Binding a Glyoxalase-like Protein with a Helical Minibinder

The site on this glyoxalase-like domain-containing protein from Actinomycetes poses a problem of mixed chemistry. Aromatic rings and prolines offer nonpolar surface to bury, but they lie beside acidic and basic groups that are costly to strip of water. An 81-residue minibinder has to accommodate both. All structures and binding effects described here are computed, not measured.

Target sequence: MAIGIQVTMDAADPGKLAAFWAETLGYVVQPPPPGFDSWEDFAVRNNIPFESINDFSAIIDPEGGGPRFFFQRVPEGKTAKNRLHLDVNAGLEAVERLVSLGATKVQEFKDSKGHWVVMLDPEGNEFCVQ

Starting binder sequence: SNLLEYNPNMTLAEFLVAKAEYMAKLQAALDGAKANLAAAGGTDPDLQEVVEFVRDFVVSGQRRLDRLEVMYEEQDRRLNQ

Folding the sequences together gives this model.
């Protein structure tokens, strides 16, 4: 029986990075439980310090098939190239849209084995579009 | 205030006190959510979900403050050399 995964990413701004990845993947930002109007409302009614609200954000596949992404706020910045990255199967026509959402195009590769574009997300994490 | 952001004017000793106070607030929130679930019989799925999200705040806060602590430990070593 296969074991499931959650994708966790360190972030300087989890809410902003979560919004980028939700839009990129067709995911939604995870809402608070039913009966709460917002994460602020959740925090007030559960006595959570207001400064904790952007300590994390998560995105979920509205169809239920893909893994949850969890973005956790960290104080340290990125110091080296990531050794794990996502391959986003959105097609190369998506590159311009992703740039408009805050990604950066780094380099395009095309050879006999494939065609893909290396990009950076808004916090500089490498990923590929193919 | 802004305990969740690095403050170069704060000492390690001051940070550790503030960290303990902050984490106590989060733990009290988690204990409160668990108590509400228990008072409702322990199986209410909406209250179970509340407990799980409050736990996410506890875990995330702990992780962030642990990483800040590393920064304050480095500061302390530099100031005491």
């Amino acid at each position: 029986m296969a074991i499931g995964i959650q994708v966790t990413m360190d972030a300087a701004d989890p809410g902003k990075l979560a919004a980028f990845w939700a839009e990129t993947l067709g995911y939604v930002v995870q809402p608070p439980p039913p009966g709460f109007d917002s994460w602020e409302d959740f925090a007030v009614r559960n006595n959570i310090p207001f400064e904790s609200i952007n300590d994390f954000s998560a995105i979920i596949d509205p169809e239920g098939g893909g893994p949850r992404f969890f973005f956790q706020r960290v104080p340290e910045g990125k110091t080296a190239k990531n050794r794990l990255h996502l391959d986003v199967n959105a097609g190369l026509e998506a590159v311009e849209r992703l740039v408009s959402l805050g990604a950066t195009k780094v380099q395009e590769f095309k050879d006999s084995k494939g065609h893909w574009v290396v990009m950076l997300d808004p916090e500089g994490n490498e990923f590929c579009v193919q | 205030s802004n305990l969740l952001e690095y403050n170069p004017n704060m000492t390690l000793a001051e940070f550790l006190v503030a960290k303990a106070e902050y984490m106590a607030k989060l733990q009290a929130a988690l204990d409160g959510a668990k108590a509400n679930l228990a008072a409702a019989g322990g199986t209410d799925p909406d209250l179970q979900e509340v407990v799980e999200f409050v736990r996410d705040f506890v875990v995330s806060g702990q992780r962030r403050l642990d990483r800040l602590e590393v920064m304050y430990e480095e500061q302390d070593r530099r100031l005491n050399q």

The binder's second helix runs along the site, with F57 set among target W39, F42, I48 and F56. Its first helix rests against the region of target P49 and E51. Each variant is compared with the baseline, the best design so far, which is initially the starting binder.

The variant E5D is classified by prediction as affinity-neutral. In the loop near the binder's amino terminus, E5 forms a salt bridge with target R73, and the shorter aspartate preserves it. Binder R64 also gains a hydrogen bond to the backbone of target V74, without evident benefit. The baseline stands.

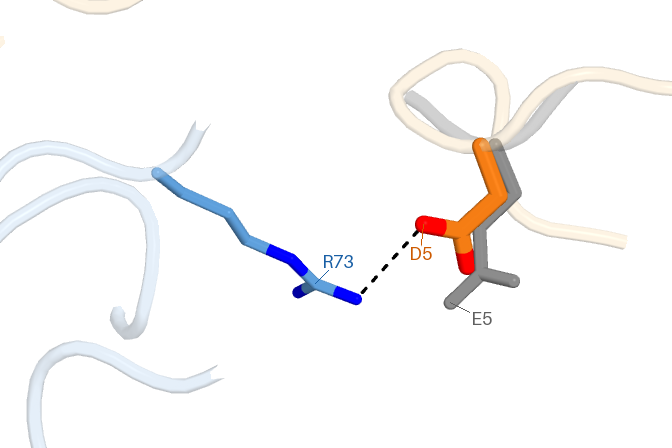
E5D beside target R73, with the old side chain in gray, the new one in orange and target residues in blue. Throughout, dashed lines are the polar contacts of just the one model drawn; the discussion ignores those that don't recur across predictions.

With A29Y, the binder is predicted to bind the target far less tightly. A29, in the first helix, only grazes target N46, N47 and I48, and the tyrosine variant cannot be placed on the target with confidence. A likely inference is that a space suited to a methyl group cannot hold an aromatic ring. Alanine stays.

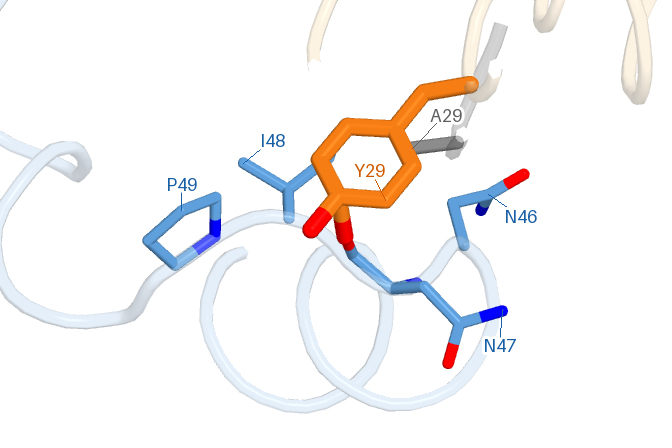
A29Y with target N46, N47, I48 and P49.

With Y22R+L26A+R67Y, the modelled complex seems much more loosely bound. In the baseline, binder Y22 and L26 lie against target P49, Y22 hydrogen bonds to target S52, and R67 in the second helix pairs with target D10 and E76. The variant yields no reliable binding arrangement and is set aside. Disturbing both helices at once may be too costly, but no single replacement can be blamed.

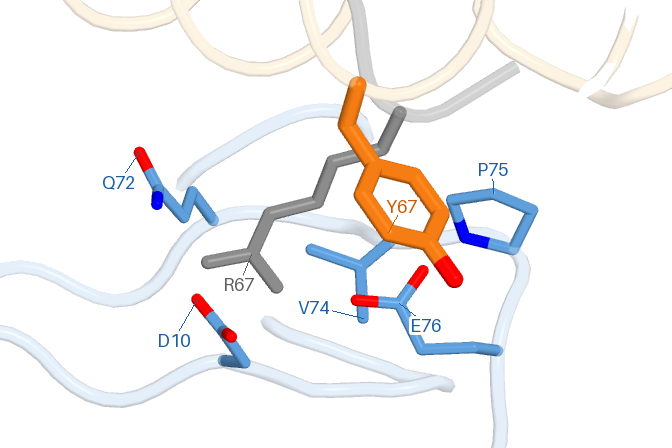
R67Y with target D10, V74, P75 and E76.

Once V50I is introduced, the binder is expected to be neither tighter nor weaker. Valine and isoleucine at this second-helix position both touch target F36 and F42. The aromatic patch apparently accepts either branched hydrocarbon, and valine is retained.

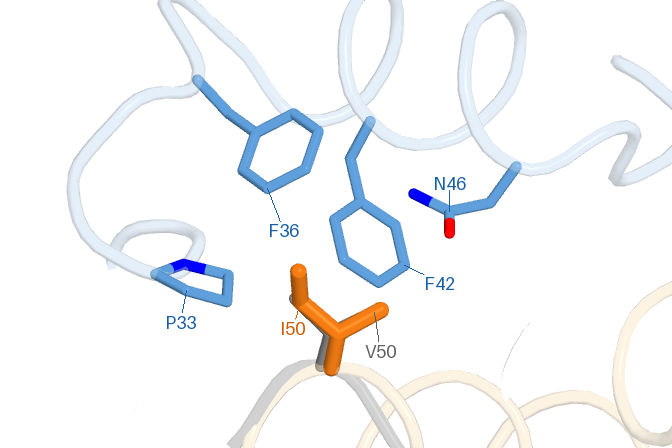
V50I with target P33, F36, F42 and N46.

The model output for F53T is improved binding to the target. In the second helix, F53 contacts target Q30, P33, W39 and F42, and threonine keeps all but Q30. Binder D46 now also reaches target P34, and binder D56 reaches target F70, suggesting that a smaller side chain lets the helix settle more closely. F53T enters the baseline.

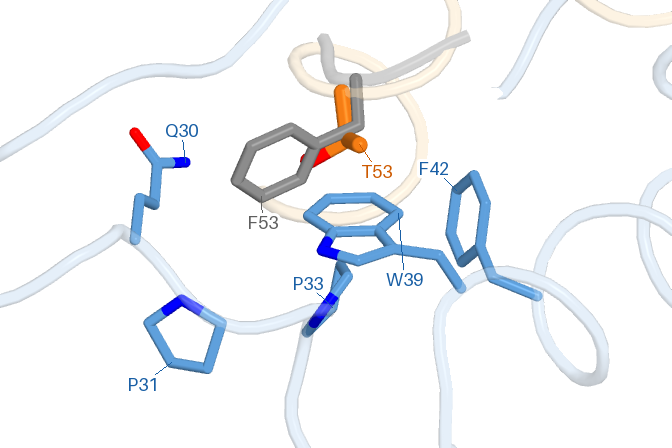
F53T with target Q30, P33, W39 and F42.

Introducing S60M is predicted to leave binding intact. S60, midway along the second helix, sits against target D55 and F56. Methionine leaves D55 and extends to target F70 and Q72, while binder L4 gains target R73. Other contacts lapse, including binder Y22 with target P49 and binder D46 with target P34. Gains and losses may cancel, and the baseline is unchanged.

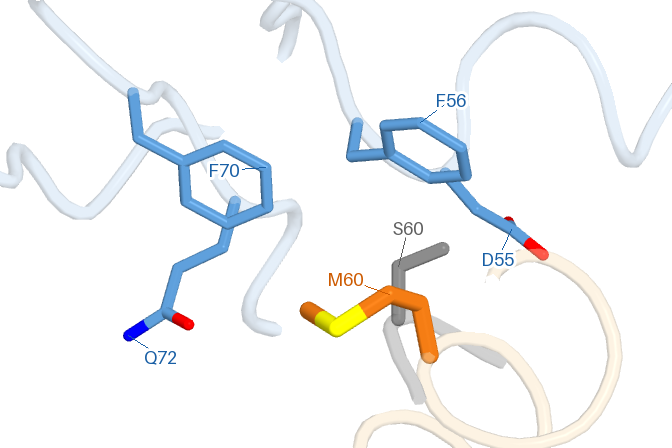
S60M with target D55, F56, F70 and Q72.

For E49D, the computed classification is affinity-neutral. Either acid at this second-helix position touches target P33, so the extra methylene of glutamate seems to matter little. E49 remains.

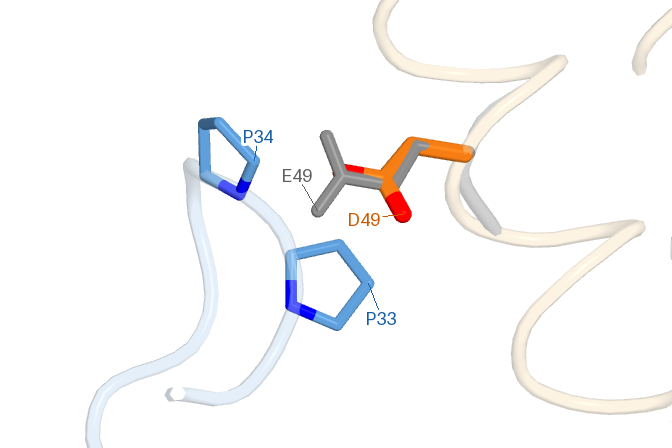
E49D with target P33 and P34.

With L26H+A29S+S60N, the binder appears in the model to bind far less tightly. L26 lies against target I48 and P49, whereas histidine gives up I48 and hydrogen bonds to target S52. Binder S29 hydrogen bonds to the backbone of target N46 and N47, and binder N60 exchanges target D55 for F70. Meanwhile, binder L4 and Y22 lose target E51, and Y22 also loses target P49. The new hydrogen bonds plausibly fail to repay the lost packing and the burial of polar groups, although the individual effects cannot be separated. None of these replacements is kept.

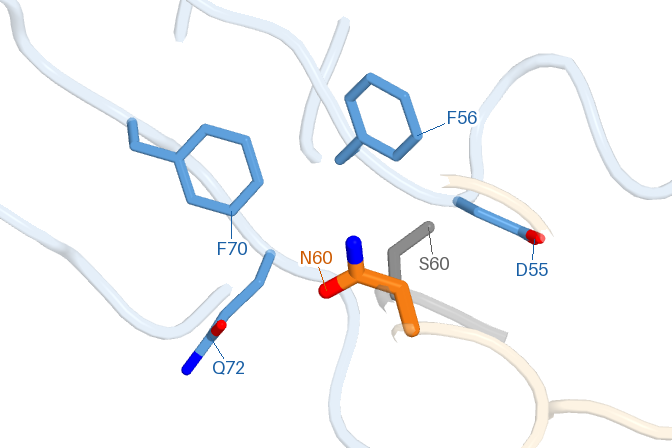
S60N with target D55, F56, F70 and Q72.

With R67L, the complex is predicted to be more loosely bound. Leucine preserves the arginine's packing against target V74 and P75 but cannot form its salt bridges to target D10 and E76. The charge therefore seems to contribute, and R67 is retained.

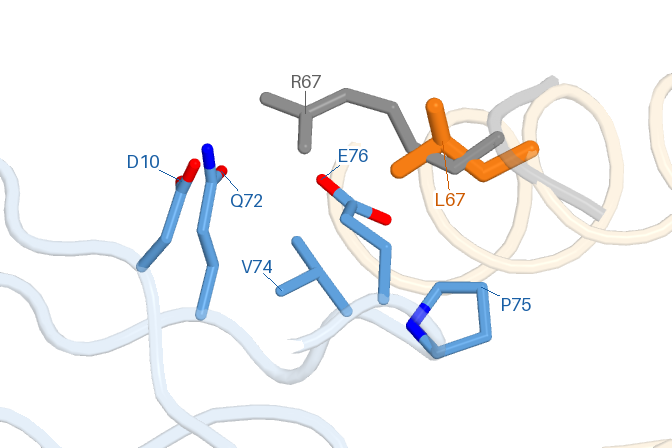
R67L with target D10, V74, P75 and E76.

Once Y22R+K25G+T53S is introduced, predicted binding is neither tighter nor weaker. Binder R22 trades the tyrosine's hydrogen bond to target S52 for a salt bridge with target E51. Glycine at binder position 25 makes no lasting contact, and both it and neighbouring L26 lose target P49. Binder S53, like threonine, touches target P33, W39 and F42. The effects may be individually small or may offset each other, and the baseline stands.

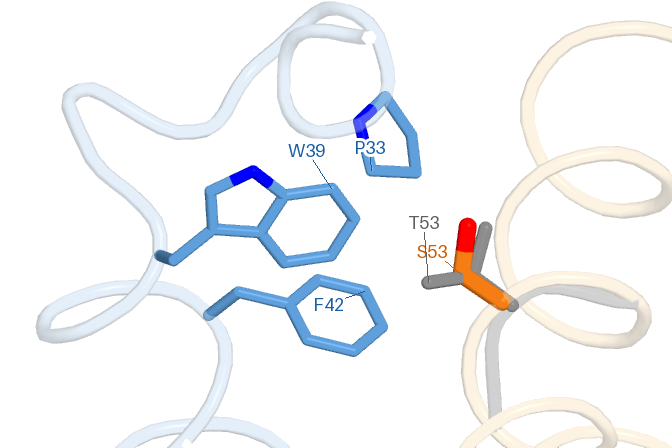
T53S with target P33, W39 and F42.

For S60W, the model indicates impaired binding. Tryptophan abandons the serine's partners, target D55 and F56, for T8, F70 and Q72. Despite some new contacts elsewhere, binder D56 loses target F70, and binder R63 loses its hydrogen bond to target Q72. Since flexible methionine is tolerated here, the rigid bulk of the indole probably displaces its neighbours. The variant is dropped.

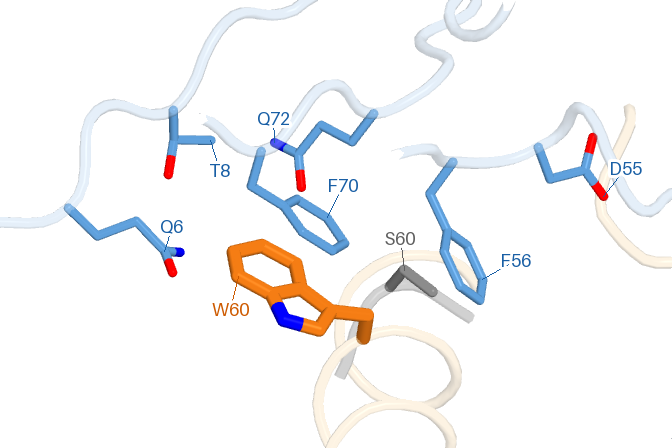
S60W with target T8, D55, F56, F70 and Q72.

Introducing E49F is expected to leave binding about where it is. The ring keeps the glutamate's contact with target P33 and adds P34, but covering more of this loop brings no clear advantage. The baseline keeps E49.

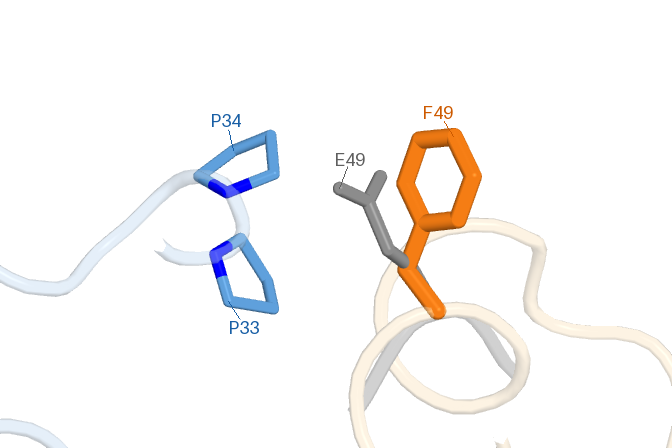
E49F with target P33 and P34.

The variant S60A is classified by prediction as affinity-enhancing. Alanine touches target D55 and F56 just as serine does, so the local contacts alone do not explain the gain. Removing a hydroxyl may lower the cost of burial without adding bulk. Binder R64 also no longer lies close to the like charge of target R73, which may help. S60A joins F53T in the baseline.

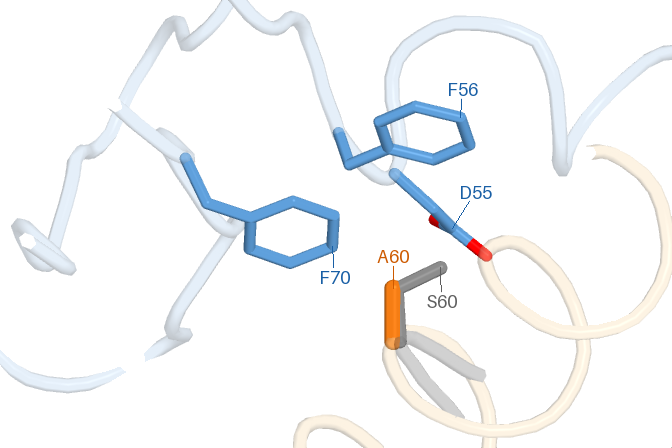
S60A with target D55, F56 and F70.

With K25T, the modelled binder appears to bind just as tightly. Lysine and threonine at this first-helix position both rest on target P49, although binder L26 loses its contact with that proline. The positive charge seems dispensable, but nothing is gained, so K25 stays.

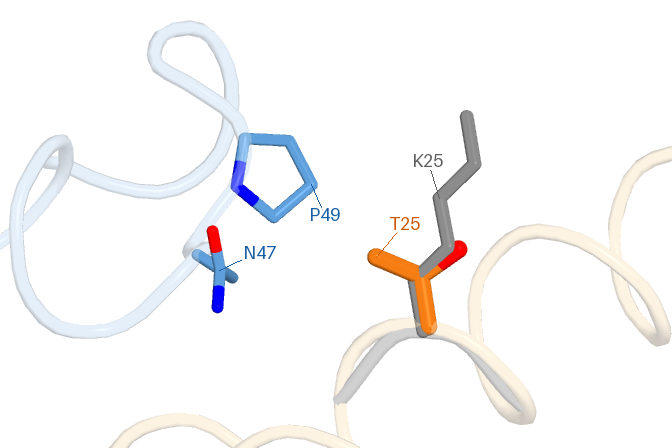
K25T with target N47 and P49.

With K25V, the computed complex seems just as tightly bound. Valine also maintains the contact with target P49, consistent with a position where a little hydrocarbon surface of any shape serves equally well. The baseline is unchanged.

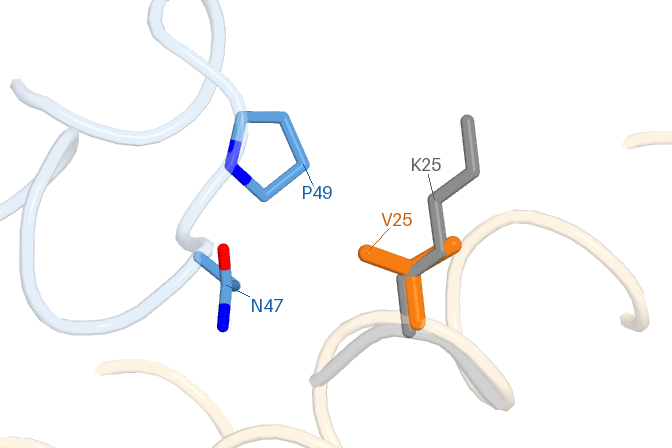
K25V with target N47 and P49.

Once Y22Q+E49M+L68I is introduced, the binder is predicted to become neither tighter nor weaker. Binder Q22 keeps target P49 and the hydrogen bond to S52, but loses the tyrosine's contact with target E51 and its hydrogen bond, present in this baseline, to target D55. Binder M49 adds target P34 to P33, and binder I68 takes the leucine's place on target P75. Target R73 regains a salt bridge with binder E5 but again lies near binder R64. These exchanges apparently balance, and none is carried forward.

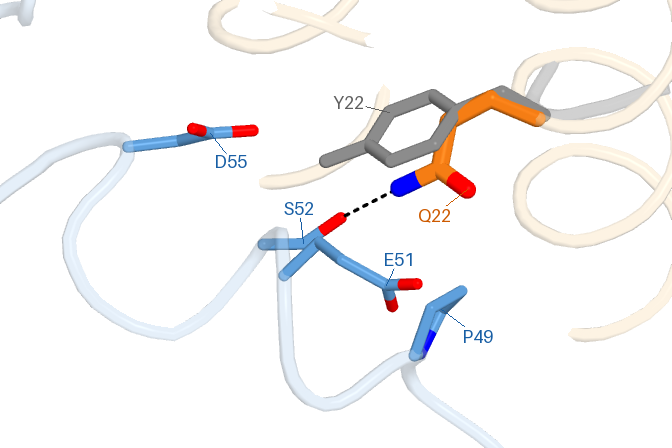
Y22Q with target P49, E51, S52 and D55.

The model output for L3V+Y22H+R64L is improved binding. Binder position 3, in the amino-terminal loop, has no persistent target contact with either side chain. Binder H22 keeps target P49, E51 and the hydrogen bond to S52, though not that to D55. In the second helix, L64 gives up the arginine's salt bridge with target D55 and spreads its packing from target R73 to V74 and P75. Binder N2 now touches target E51, and the backbone of binder L4 hydrogen bonds to target R73. Exchanging a cation for hydrocarbon beside R73 is a plausible cause, but no variant isolates it. All three replacements enter the baseline.

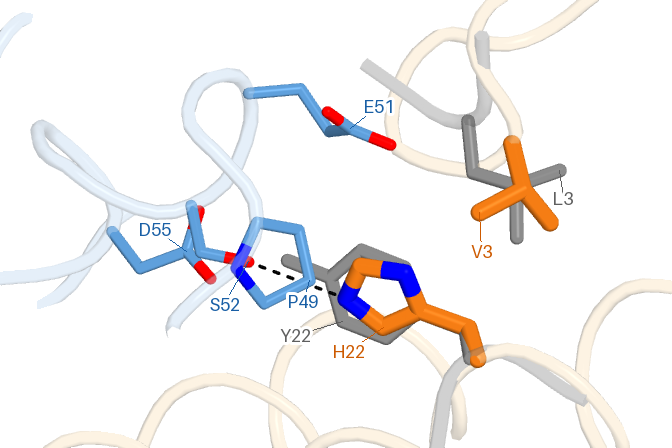
Y22H and L3V with target P49, E51, S52 and D55.

The best design overall is thus L3V+Y22H+F53T+S60A+R64L. It is predicted to bind far better than the starting binder, and its interface is modelled with confidence.

Final binder sequence: SNVLEYNPNMTLAEFLVAKAEHMAKLQAALDGAKANLAAAGGTDPDLQEVVETVRDFVVAGQRLLDRLEVMYEEQDRRLNQ

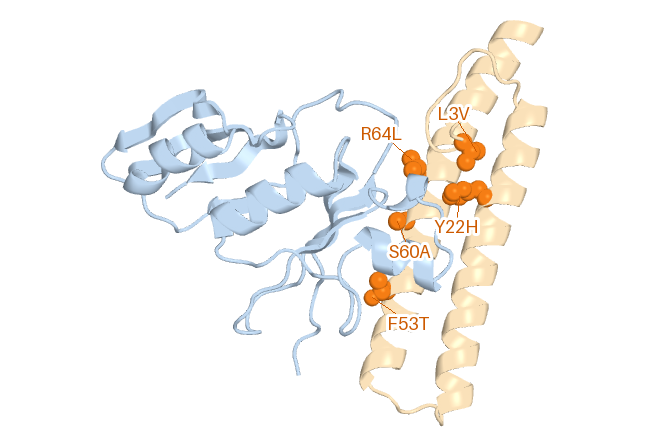
The whole final complex, with the target in pale blue, the binder in pale orange and side chains that differ from the start as orange spheres.

Against this target, the predictions favor a helix that presents a close-fitting, largely nonpolar face. Binder V50, V54 and F57 cover the aromatic patch around target F42, although the roles of V54 and F57 rest on contacts alone. Beside them, compact side chains do best: threonine at binder position 53 and alanine at 60. Farther along, binder L64, L68 and M71 gather around target P75, with leucine at 64 supported only in combination. Binder position 67 favors arginine, which pairs with target D10 and E76.

On the first helix, the predictions accept several side chains at position 22 that touch target P49 and offer a polar partner to target S52 or E51. Binder positions 25 and 49 are permissive. The choices to avoid are large aromatic rings at binder positions 29, 53 and 60, loss of the charge at 67, and the combined polar replacements at 26, 29 and 60, which gain hydrogen bonds at the expense of packing.